# Designing an antibody against a bacterial plasmid stabilization protein

The target is a bacterial plasmid stabilization protein, and the binder is an antibody Fv, made of heavy-chain and light-chain variable domains.

Target sequence: MEQKRFEVIFSPSAQKDLEKLEVDKALQLATDIKIYLETSPFPFGKTRIKKLTNFDPPLYRLRSGVFRIYYRIHPKEVIVLAITHKKNSEKFLKKFR

Starting antibody: VH: QVQLKQSGAELVRPGASVKLSCKASGYNFTKYYMNWLKKRPGQGLEWIARIFPEFGLIYYNENFKDKATLTAEKSSSNVYMQLSSLTSEDSAVYFCARLNVRTNPKSPNGIDVWGTGTTVTVSS VL: DIVMTQSQKFMSTSGGDRVSITCKTSQNLKNKVAWFQQKPGQSPKLLIYSASNRYTGVSDRFTGSGSGTEFIFTISYAQSEDLADYFCHQDRFFRATFGAGTKLELK

Backbone model:
């Protein structure tokens, strides 16, 4: 039985965020994002994923070490909007409120 | 067996375009980054670009952003590089090469598998 | 851009000797330097990654050392099959760069 897979798309802003990292960390992080979100973008009791309230459409956050990955879920797609260090997350979220 | 098979040699005129191919076999194509590199005699290798085929995530060397365009065809495990507005400075051997990023600390990291190279000759 | 400098364009061996090639870099690369061998008409082969780790199947005659801004590649007992170009490479930063290479030749 086929499991639903989402196409994971990095926005231009998210791609620019990856370019700021050392190349090995950027590649590892992009790979982790793909693995985690292509089949499991919903929280479903997972501690690494949070649905953030007060956003329309819904905004989700994945934790990966010190990084926070913000994305939205569409039919058949997950669009990664930003990748921030945890200390900069509040500044990013302010832009969406 | 892990292999990168590149398309054959190209003899082209100045001002033309050429599309080079790199077919991966023997591994899961979508889980690795693919690089393109340029080698001219007497010069070091130049990095052109890399692509993560799963997401179509592409990073270009700024010196090649107006010269090279990468695409991937996941169903056939191909990566393509189009070179445009060719000049004699584009005459070179072009390699595709896999970047291996492993989470297992005992596994090698690096550009570990290389294609056989495609020679492009630009002549009047 | 990160400049990787191999000061010797050519090196000579009479066979059986130790050959060392130095790669100096314009910025700190930690251990993110690799060494490649390329013979005429062939693709590059990865010999050393992360400054000092031999790639799978690479002879223990090849060693790498260094960190930061200076890296050394050594062939402990040069053989005729080692006649090739050798170049360093960095992948710490997104724009990958390479040394110009050192050609190992017979005296």
């Amino acid at each position: 039985m086929e499991q639903k897979r989402f196409e994971v798309i990095f926005s231009p802003s998210a791609q620019k965020d990856l370019e700021k990292l050392e190349v090995d960390k950027a590649l590892q992080l992009a790979t982790d994002i793909k693995i985690y979100l292509e089949t499991s973008p919903f929280p479903f009791g997972k501690t690494r994923i949070k649905k953030l309230t007060n956003f329309d459409p819904p905004l989700y956050r994945l934790r990966s070490g010190v990084f926070r990955i913000y994305y939205r879920i569409h039919p058949k797609e997950v669009i990664v909007l930003a990748i921030t260090h945890k200390k900069n997350s509040e500044k990013f979220l302010k832009k969406f409120r | 067996q892990v292999q990168l098979k590149q398309s054959g040699a190209e003899l082209v005129r100045p001002g033309a375009s050429v599309k080079l191919s790199c077919k991966a076999s023997g591994y899961n194509f979508t889980k690795y980054y693919m690089n393109w590199l340029k080698k001219r005699p007497g010069q070091g290798l130049e990095w052109i670009a890399r692509i993560f085929p799963e997401f179509g995530l592409i990073y270009y060397n700024e010196n090649f952003k107006d010269k090279a365009t990468l695409t991937a065809e996941k169903s056939s495990s191909n990566v393509y590089m189009q070179l445009s507005s060719l000049t004699s400075e584009d005459s070179a051997v072009y390699f595709c090469a896999r970047l291996n990023v492993r989470t297992n600390p005992k596994s090698p990291n690096g550009i570990d598998v290389w294609g056989t190279g495609t020679t492009v000759t630009v002549s009047s | 851009d990160i400049v990787m400098t191999q000061s010797q364009k050519f090196m000579s061996t009479s066979g059986g000797d130790r050959v060392s090639i130095t790669c100096k870099t314009s910025q700190n690369l930690k251990n993110k330097v690799a060494w490649f061998q390329q013979k005429p008409g062939q693709s590059p082969k990865l010999l050393i990654y992360s400054a000092s780790n031999r790639y799978t199947g690479v002879s223990d005659r090849f060693t790498g050392s260094g960190s930061g801004t200076e890296f050394i590649f050594t062939i402990s007992y040069a053989q005729s099959e080692d006649l090739a170009d050798y170049f360093c490479h960095q992948d710490r930063f997104f724009r990958a760069t390479f040394g110009a290479g050192t050609k190992l030749e017979l005296k």

The site is mostly helical, running from target Gln15 to Lys34, with Phe10 on a nearby strand. It mixes nonpolar residues such as Leu18, Val23 and Leu27 with the acidic Glu19, Glu22 and Asp24. Numbering is sequential along each chain, not by an antibody scheme.

Every structure and binding outcome here comes from computation, not experiment. Each mutant is made from, and compared with, the best design so far, called the reference.

## Light-chain CDR-L1 and CDR-L3, with heavy-chain position 59

What does tyrosine in place of light-chain Lys32 do?

Result: The mutant outperforms the starting design in silico and becomes the reference. The lysine forms a salt bridge with target Asp24, whereas tyrosine lies against both Glu22 and Asp24 and hydrogen-bonds to them. Light-chain Phe93 also reaches Glu22. This broader contact may outweigh the lost charge pair.

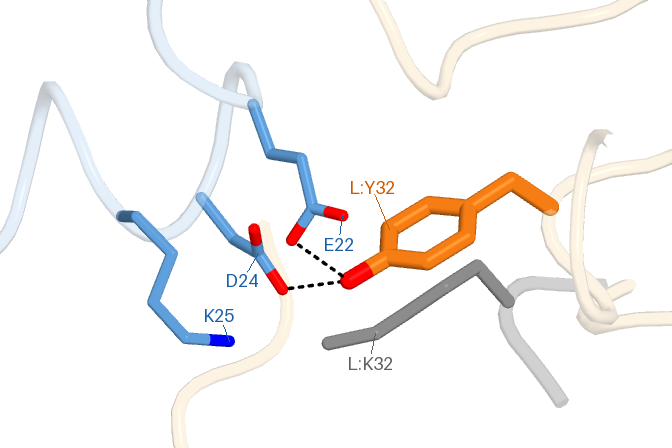
Tyrosine (orange) in place of light-chain Lys32 (gray), with target Glu22, Asp24 and Lys25 in blue. These views use one predicted model apiece and draw its polar contacts as dashes; the text goes by what most predictions agree on, which may be fewer bonds.

How does tyrosine in place of light-chain Phe93 fare?

Result: The change is predicted to be neutral and is not kept. Phenylalanine rests against target Glu22, and tyrosine extends that contact to Leu21, but its hydroxyl gains no hydrogen bond to the target.

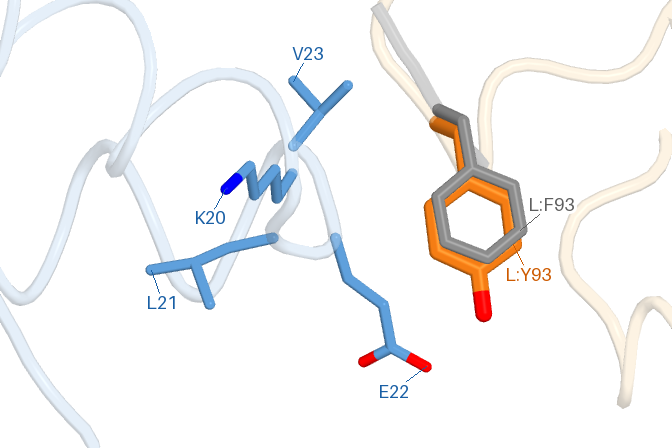
Tyrosine in place of light-chain Phe93, near target Leu21 and Glu22.

What about methionine in place of heavy-chain Tyr59, with phenylalanine in place of light-chain Tyr32?

Result: Computed binding goes down, so the reference stands. Methionine does not maintain the tyrosine's contact with target Glu19. Phenylalanine still touches Glu22 but, lacking a hydroxyl, gives up the hydrogen bonds to Glu22 and Asp24. Light-chain Phe94 also loses Val23. Either change could be responsible.

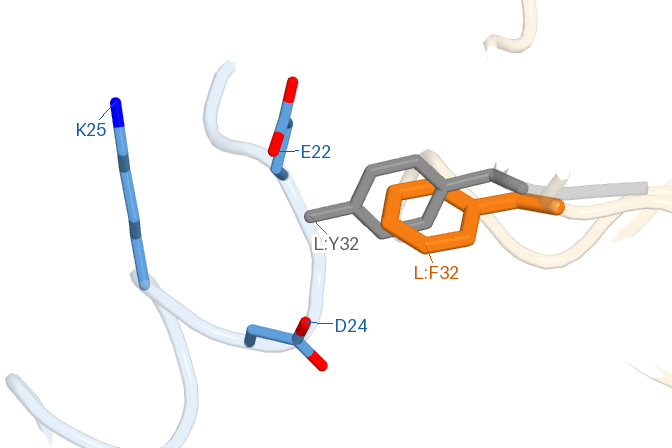
Phenylalanine in place of light-chain Tyr32, near target Glu22 and Asp24.

What follows from arginine in place of heavy-chain Tyr59 and tryptophan in place of light-chain Phe93?

Result: The pair is predicted to be deleterious and is dropped. The contacts do not explain why. Arginine stays against target Glu19 and adds a salt bridge, tryptophan covers Leu21 as well as Glu22, and heavy-chain Glu54 pairs with Lys34. More contacts need not mean stronger predicted binding.

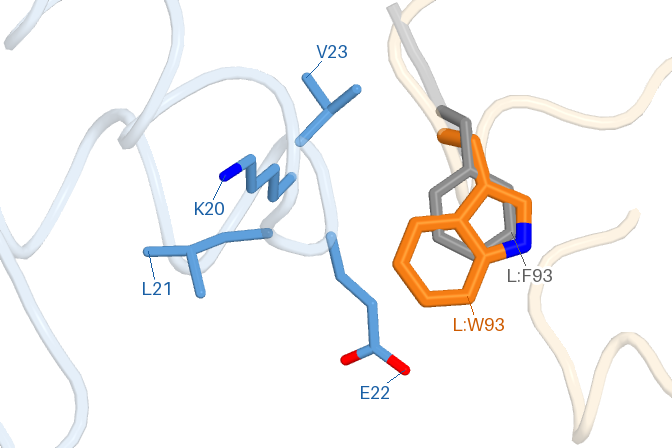
Tryptophan in place of light-chain Phe93, near target Leu21 and Glu22.

What happens with serine in place of heavy-chain Tyr59, plus histidine, tyrosine and leucine in place of light-chain Arg92, Phe93 and Phe94, respectively?

Result: This mutant is a poorer predicted binder and is set aside. Serine hydrogen-bonds to target Glu19 and Tyr93 reaches Leu21. However, histidine lacks the arginine's salt bridge to Glu22, leucine loses the phenylalanine's contact with Ala26, and light-chain Tyr32 loses its hydrogen bonds to the target. No single change can be blamed.

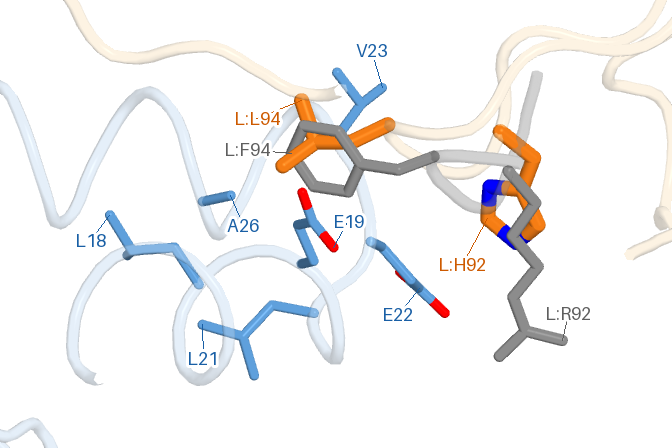
Leucine and histidine in place of light-chain Phe94 and Arg92, near target Glu19, Glu22, Val23 and Ala26.

What is the effect of tyrosine in place of light-chain Arg92?

Result: The mutant underperforms by a wide margin in silico, leaving the reference unchanged. A hydrogen bond replaces the salt bridge to target Glu22, and the backbone hydrogen bond to Val23 survives. Neighbours suffer too: light-chain Lys30 and Tyr32 lose their polar links to Glu22, and heavy-chain Val101 loses Asp24. The rigid ring may disturb the arrangement around Glu22.

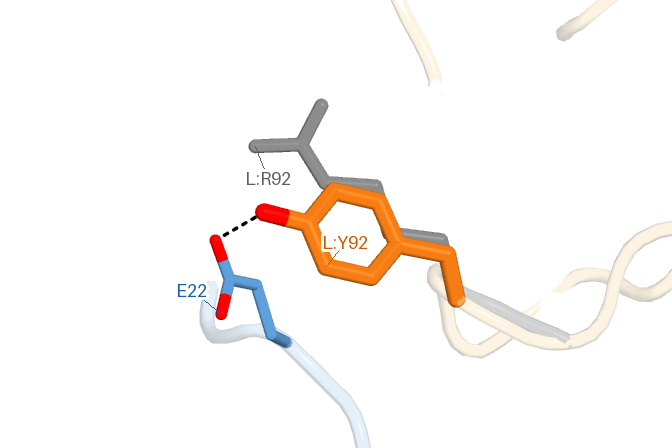
Tyrosine in place of light-chain Arg92, beside target Glu22.

How does the interface respond to aspartate in place of light-chain Phe94?

Result: The change is expected to hurt severely and is discarded. Phenylalanine sits against target Glu19, Val23 and Ala26; with aspartate, the antibody cannot be placed reliably on the target. A likely reason is that a charge now faces a partly nonpolar patch, next to the like-charged Glu19.

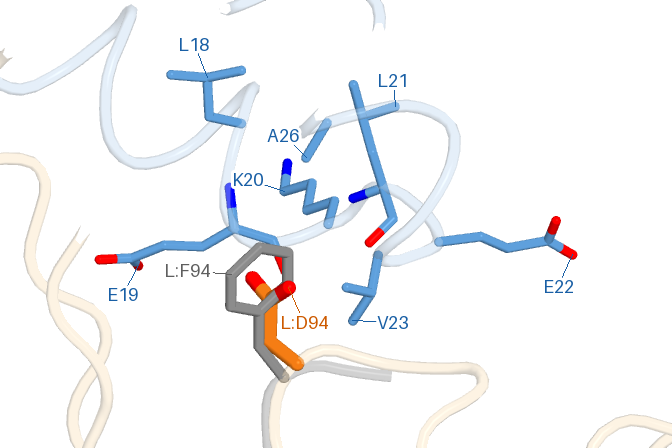
Aspartate in place of light-chain Phe94, near target Glu19, Val23 and Ala26.

## Heavy-chain CDR-H1 and CDR-H2, with the light-chain loops

What comes of phenylalanine in place of heavy-chain Tyr33, with lysine in place of light-chain Tyr32?

Result: Computed binding goes up, and this mutant becomes the reference. The antibody settles in a somewhat different position. Phe33 rests against target Leu27, which the tyrosine only grazes in the previous reference, and heavy-chain Phe52 and Glu54 gain Ala30 and Lys34, respectively. Lys32 trades the tyrosine's hydrogen bonds for the original salt bridge to Asp24.

Since position 32 is back where it began, Phe33 is the only difference from the start and accounts for the predicted gain over it. A ring without a hydroxyl probably suits nonpolar Leu27 better.

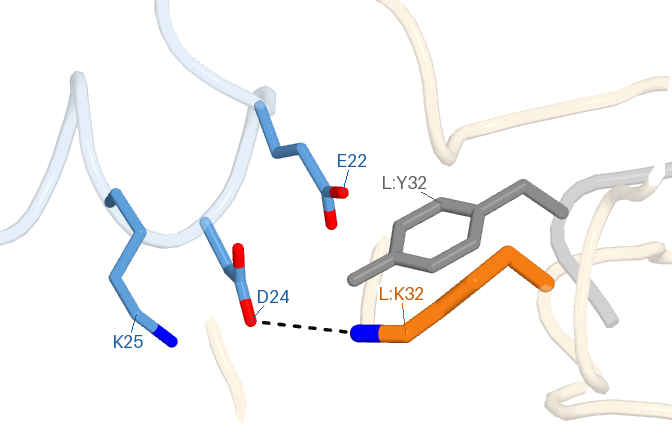
Lysine in place of light-chain Tyr32, near target Glu22 and Asp24.

What about leucine and glutamine in place of heavy-chain Phe55 and Ile58, together with tyrosine and leucine in place of light-chain Phe93 and Phe94?

Result: The combination is predicted to be beneficial, and all four changes enter the reference. The antibody repositions again. Leu55 keeps only target Ala30 and Lys34 from the phenylalanine's wider footprint, and Gln58 preserves the backbone hydrogen bond to Gln15. Tyr93 meets Leu21 and Glu22, while Leu94 adds Leu18 to Glu19 and Ala26.

Heavy-chain Leu57 and Val101 gain Leu18 and Val23, respectively, and light-chain Arg95 reaches Glu19, although heavy-chain Glu54 loses its salt bridge to Lys34. The smaller leucines may let the loops seat better, but no change is isolated, and both light-chain changes also appear in an earlier mutant that underperforms in silico.

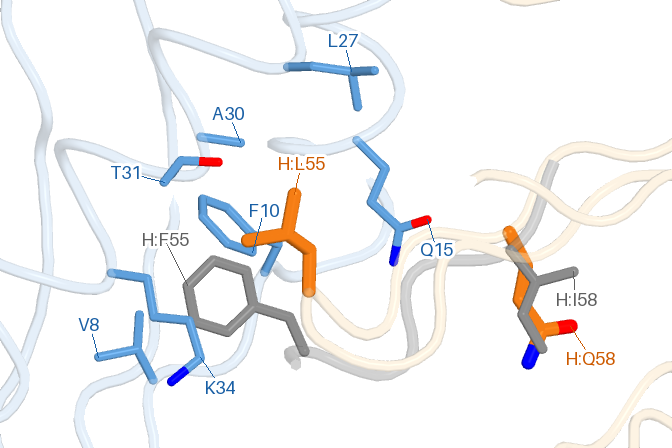
Leucine and glutamine in place of heavy-chain Phe55 and Ile58, near target Phe10, Gln15, Ala30 and Lys34.

What does valine in place of light-chain Arg92 do?

Result: Computed binding stays about level, so arginine remains. Valine keeps the contact with target Glu22 and the backbone hydrogen bond to Val23. The salt bridge to Glu22 goes, but light-chain Lys32 forms one instead, which may compensate. Lost charge alone therefore seems unlikely to explain the earlier tyrosine result, although the references differ.

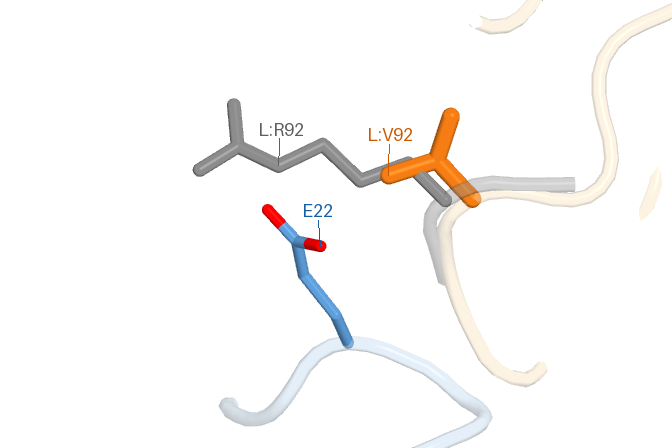
Valine in place of light-chain Arg92, beside target Glu22.

How do histidine in place of heavy-chain Leu57 and aspartate in place of light-chain Tyr93 fare?

Result: The mutant is a much poorer predicted binder and is not kept. Histidine retains target Phe10 and Leu18 but loses Gln15, as does heavy-chain Tyr59. Aspartate gives up the ring's contact with Leu21 and only skims Glu22 and Val23. Repulsion from Glu22 and a more polar side chain against Phe10 and Leu18 could each contribute.

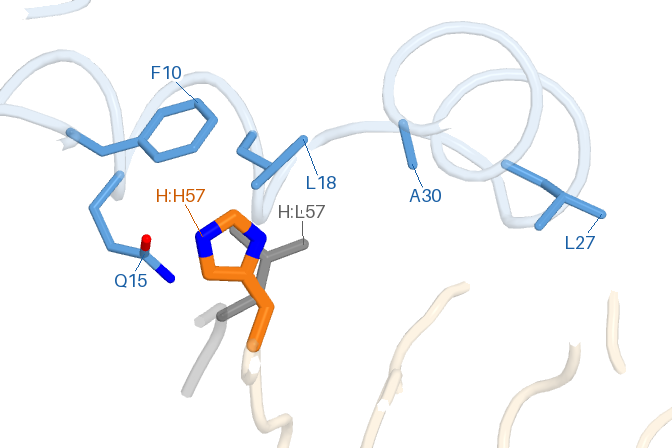
Histidine in place of heavy-chain Leu57, near target Phe10, Gln15 and Leu18.

What happens with leucine in place of heavy-chain Tyr59 and lysine in place of light-chain Leu94?

Result: Computed binding falls sharply, and the reference holds. Leu59 still touches target Glu19 but loses the tyrosine's contact with Gln15, including a hydrogen bond to its backbone. Lysine makes no lasting contact where Leu94 meets Leu18, Glu19 and Ala26. As with aspartate, a charge may be unwelcome there, though the two changes are not separated.

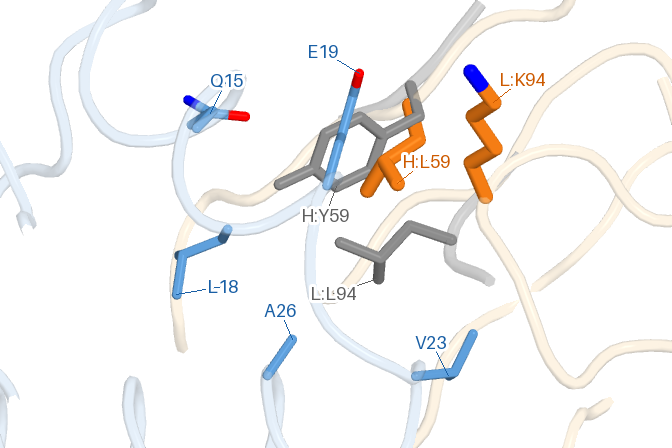
Leucine in place of heavy-chain Tyr59 and lysine in place of light-chain Leu94, near target Gln15, Leu18, Glu19 and Ala26.

What follows from asparagine, isoleucine and valine in place of heavy-chain Leu55, Gly56 and Leu57, plus aspartate in place of light-chain Arg92?

Result: The set is predicted to be strongly deleterious and is dropped. No dependable model of the complex emerges, so explanations are tentative. The changes remove the leucines that cover target Phe10, Leu18 and Ala30, replace a flexible glycine near Gln15, and put a negative charge beside Glu22.

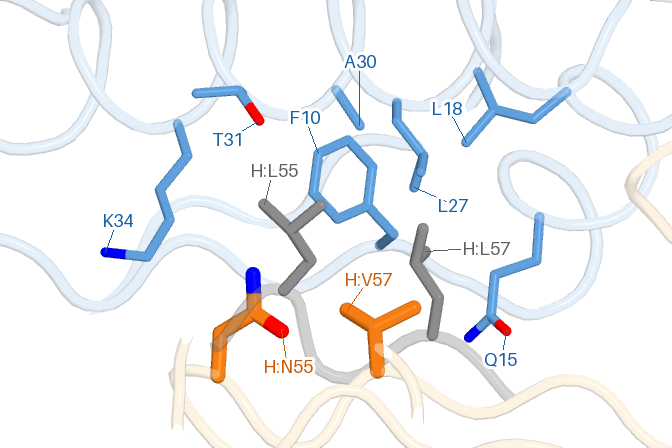
Valine and asparagine in place of heavy-chain Leu57 and Leu55, overlaid on the reference's pose near target Phe10, Leu18, Ala30 and Lys34.

## Further along light-chain CDR-L3

What is the effect of proline in place of light-chain Arg95?

Result: The mutant underperforms badly in silico, so arginine stays. Arg95 lies against target Glu19 and forms a salt bridge with it, whereas proline holds no stable contact. Light-chain Arg92 also loses its backbone hydrogen bond to Val23, and Tyr93 loses Leu21, suggesting that proline distorts the loop as well as removing a charge.

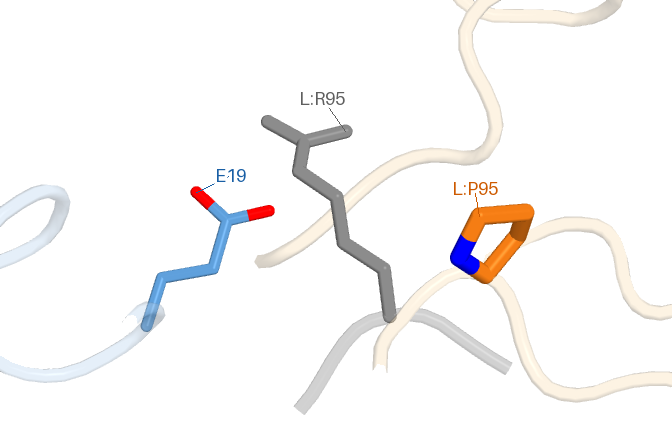
Proline in place of light-chain Arg95, beside target Glu19.

What about phenylalanine in place of light-chain Ala96?

Result: The change is expected to hurt greatly and is not adopted. Alanine has no consistent contact with the target, and the ring only brushes Val23. Light-chain Leu94 gains Val23 but loses Leu18 and Ala26, and heavy-chain Leu57 loses Leu18. The added bulk probably displaces these neighbours.

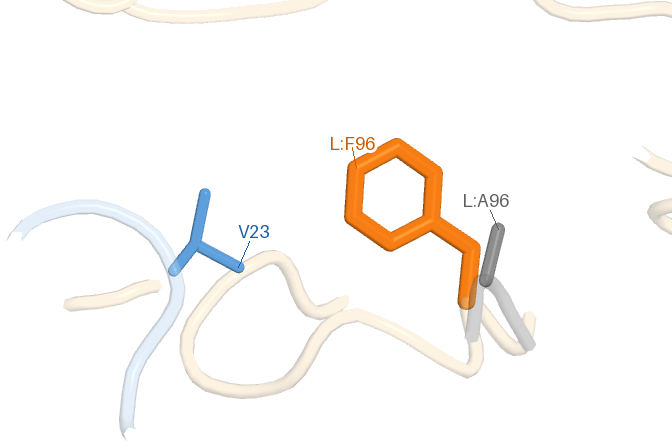
Phenylalanine in place of light-chain Ala96, beside target Val23.

## What the target favors

The best design overall carries heavy-chain Phe33, Leu55 and Gln58 and light-chain Tyr93 and Leu94. It is a far better predicted binder than the start, with a confidently modelled interface.

Its sequence: VH: QVQLKQSGAELVRPGASVKLSCKASGYNFTKYFMNWLKKRPGQGLEWIARIFPELGLQYYNENFKDKATLTAEKSSSNVYMQLSSLTSEDSAVYFCARLNVRTNPKSPNGIDVWGTGTTVTVSS VL: DIVMTQSQKFMSTSGGDRVSITCKTSQNLKNKVAWFQQKPGQSPKLLIYSASNRYTGVSDRFTGSGSGTEFIFTISYAQSEDLADYFCHQDRYLRATFGAGTKLELK

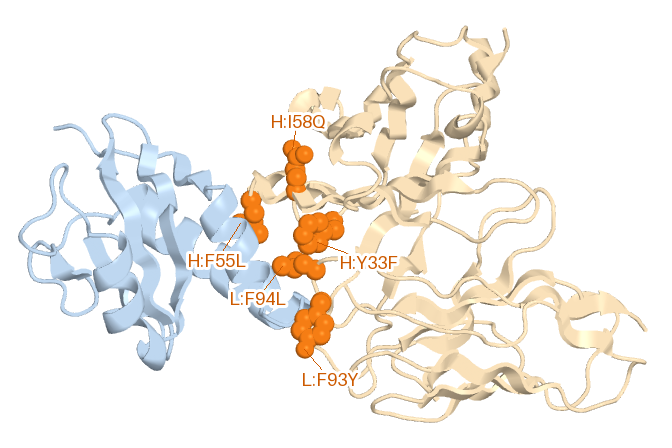
The whole final complex, with the target in pale blue, the antibody in pale orange and side chains that differ from the start as orange spheres.

The predictions favor nonpolar side chains over the target's nonpolar face: heavy-chain Phe33, Phe52 and Val101 against Leu27, Leu55 against Ala30, Leu57 against Phe10 and Leu18, and light-chain Leu94 against Leu18 and Ala26. Heavy-chain Gln58 and Tyr59 hydrogen-bond to Gln15. Every mutant replacing Tyr59 underperforms in silico, though always with other changes present.

Along the acidic stretch, they favor light-chain Arg95 opposite Glu19, with Lys30 and Arg92 paired to Glu22 and an aromatic ring at position 93. Position 92 also tolerates valine, which keeps the backbone hydrogen bond to Val23.

In the light chain, the predictions argue against tyrosine at 92, proline at 95, a bulky ring at 96 and aspartate at 94. Less certainly, because they come with other changes, they also disfavor lysine at 94 and aspartate at 92 or 93, next to the target's Glu22.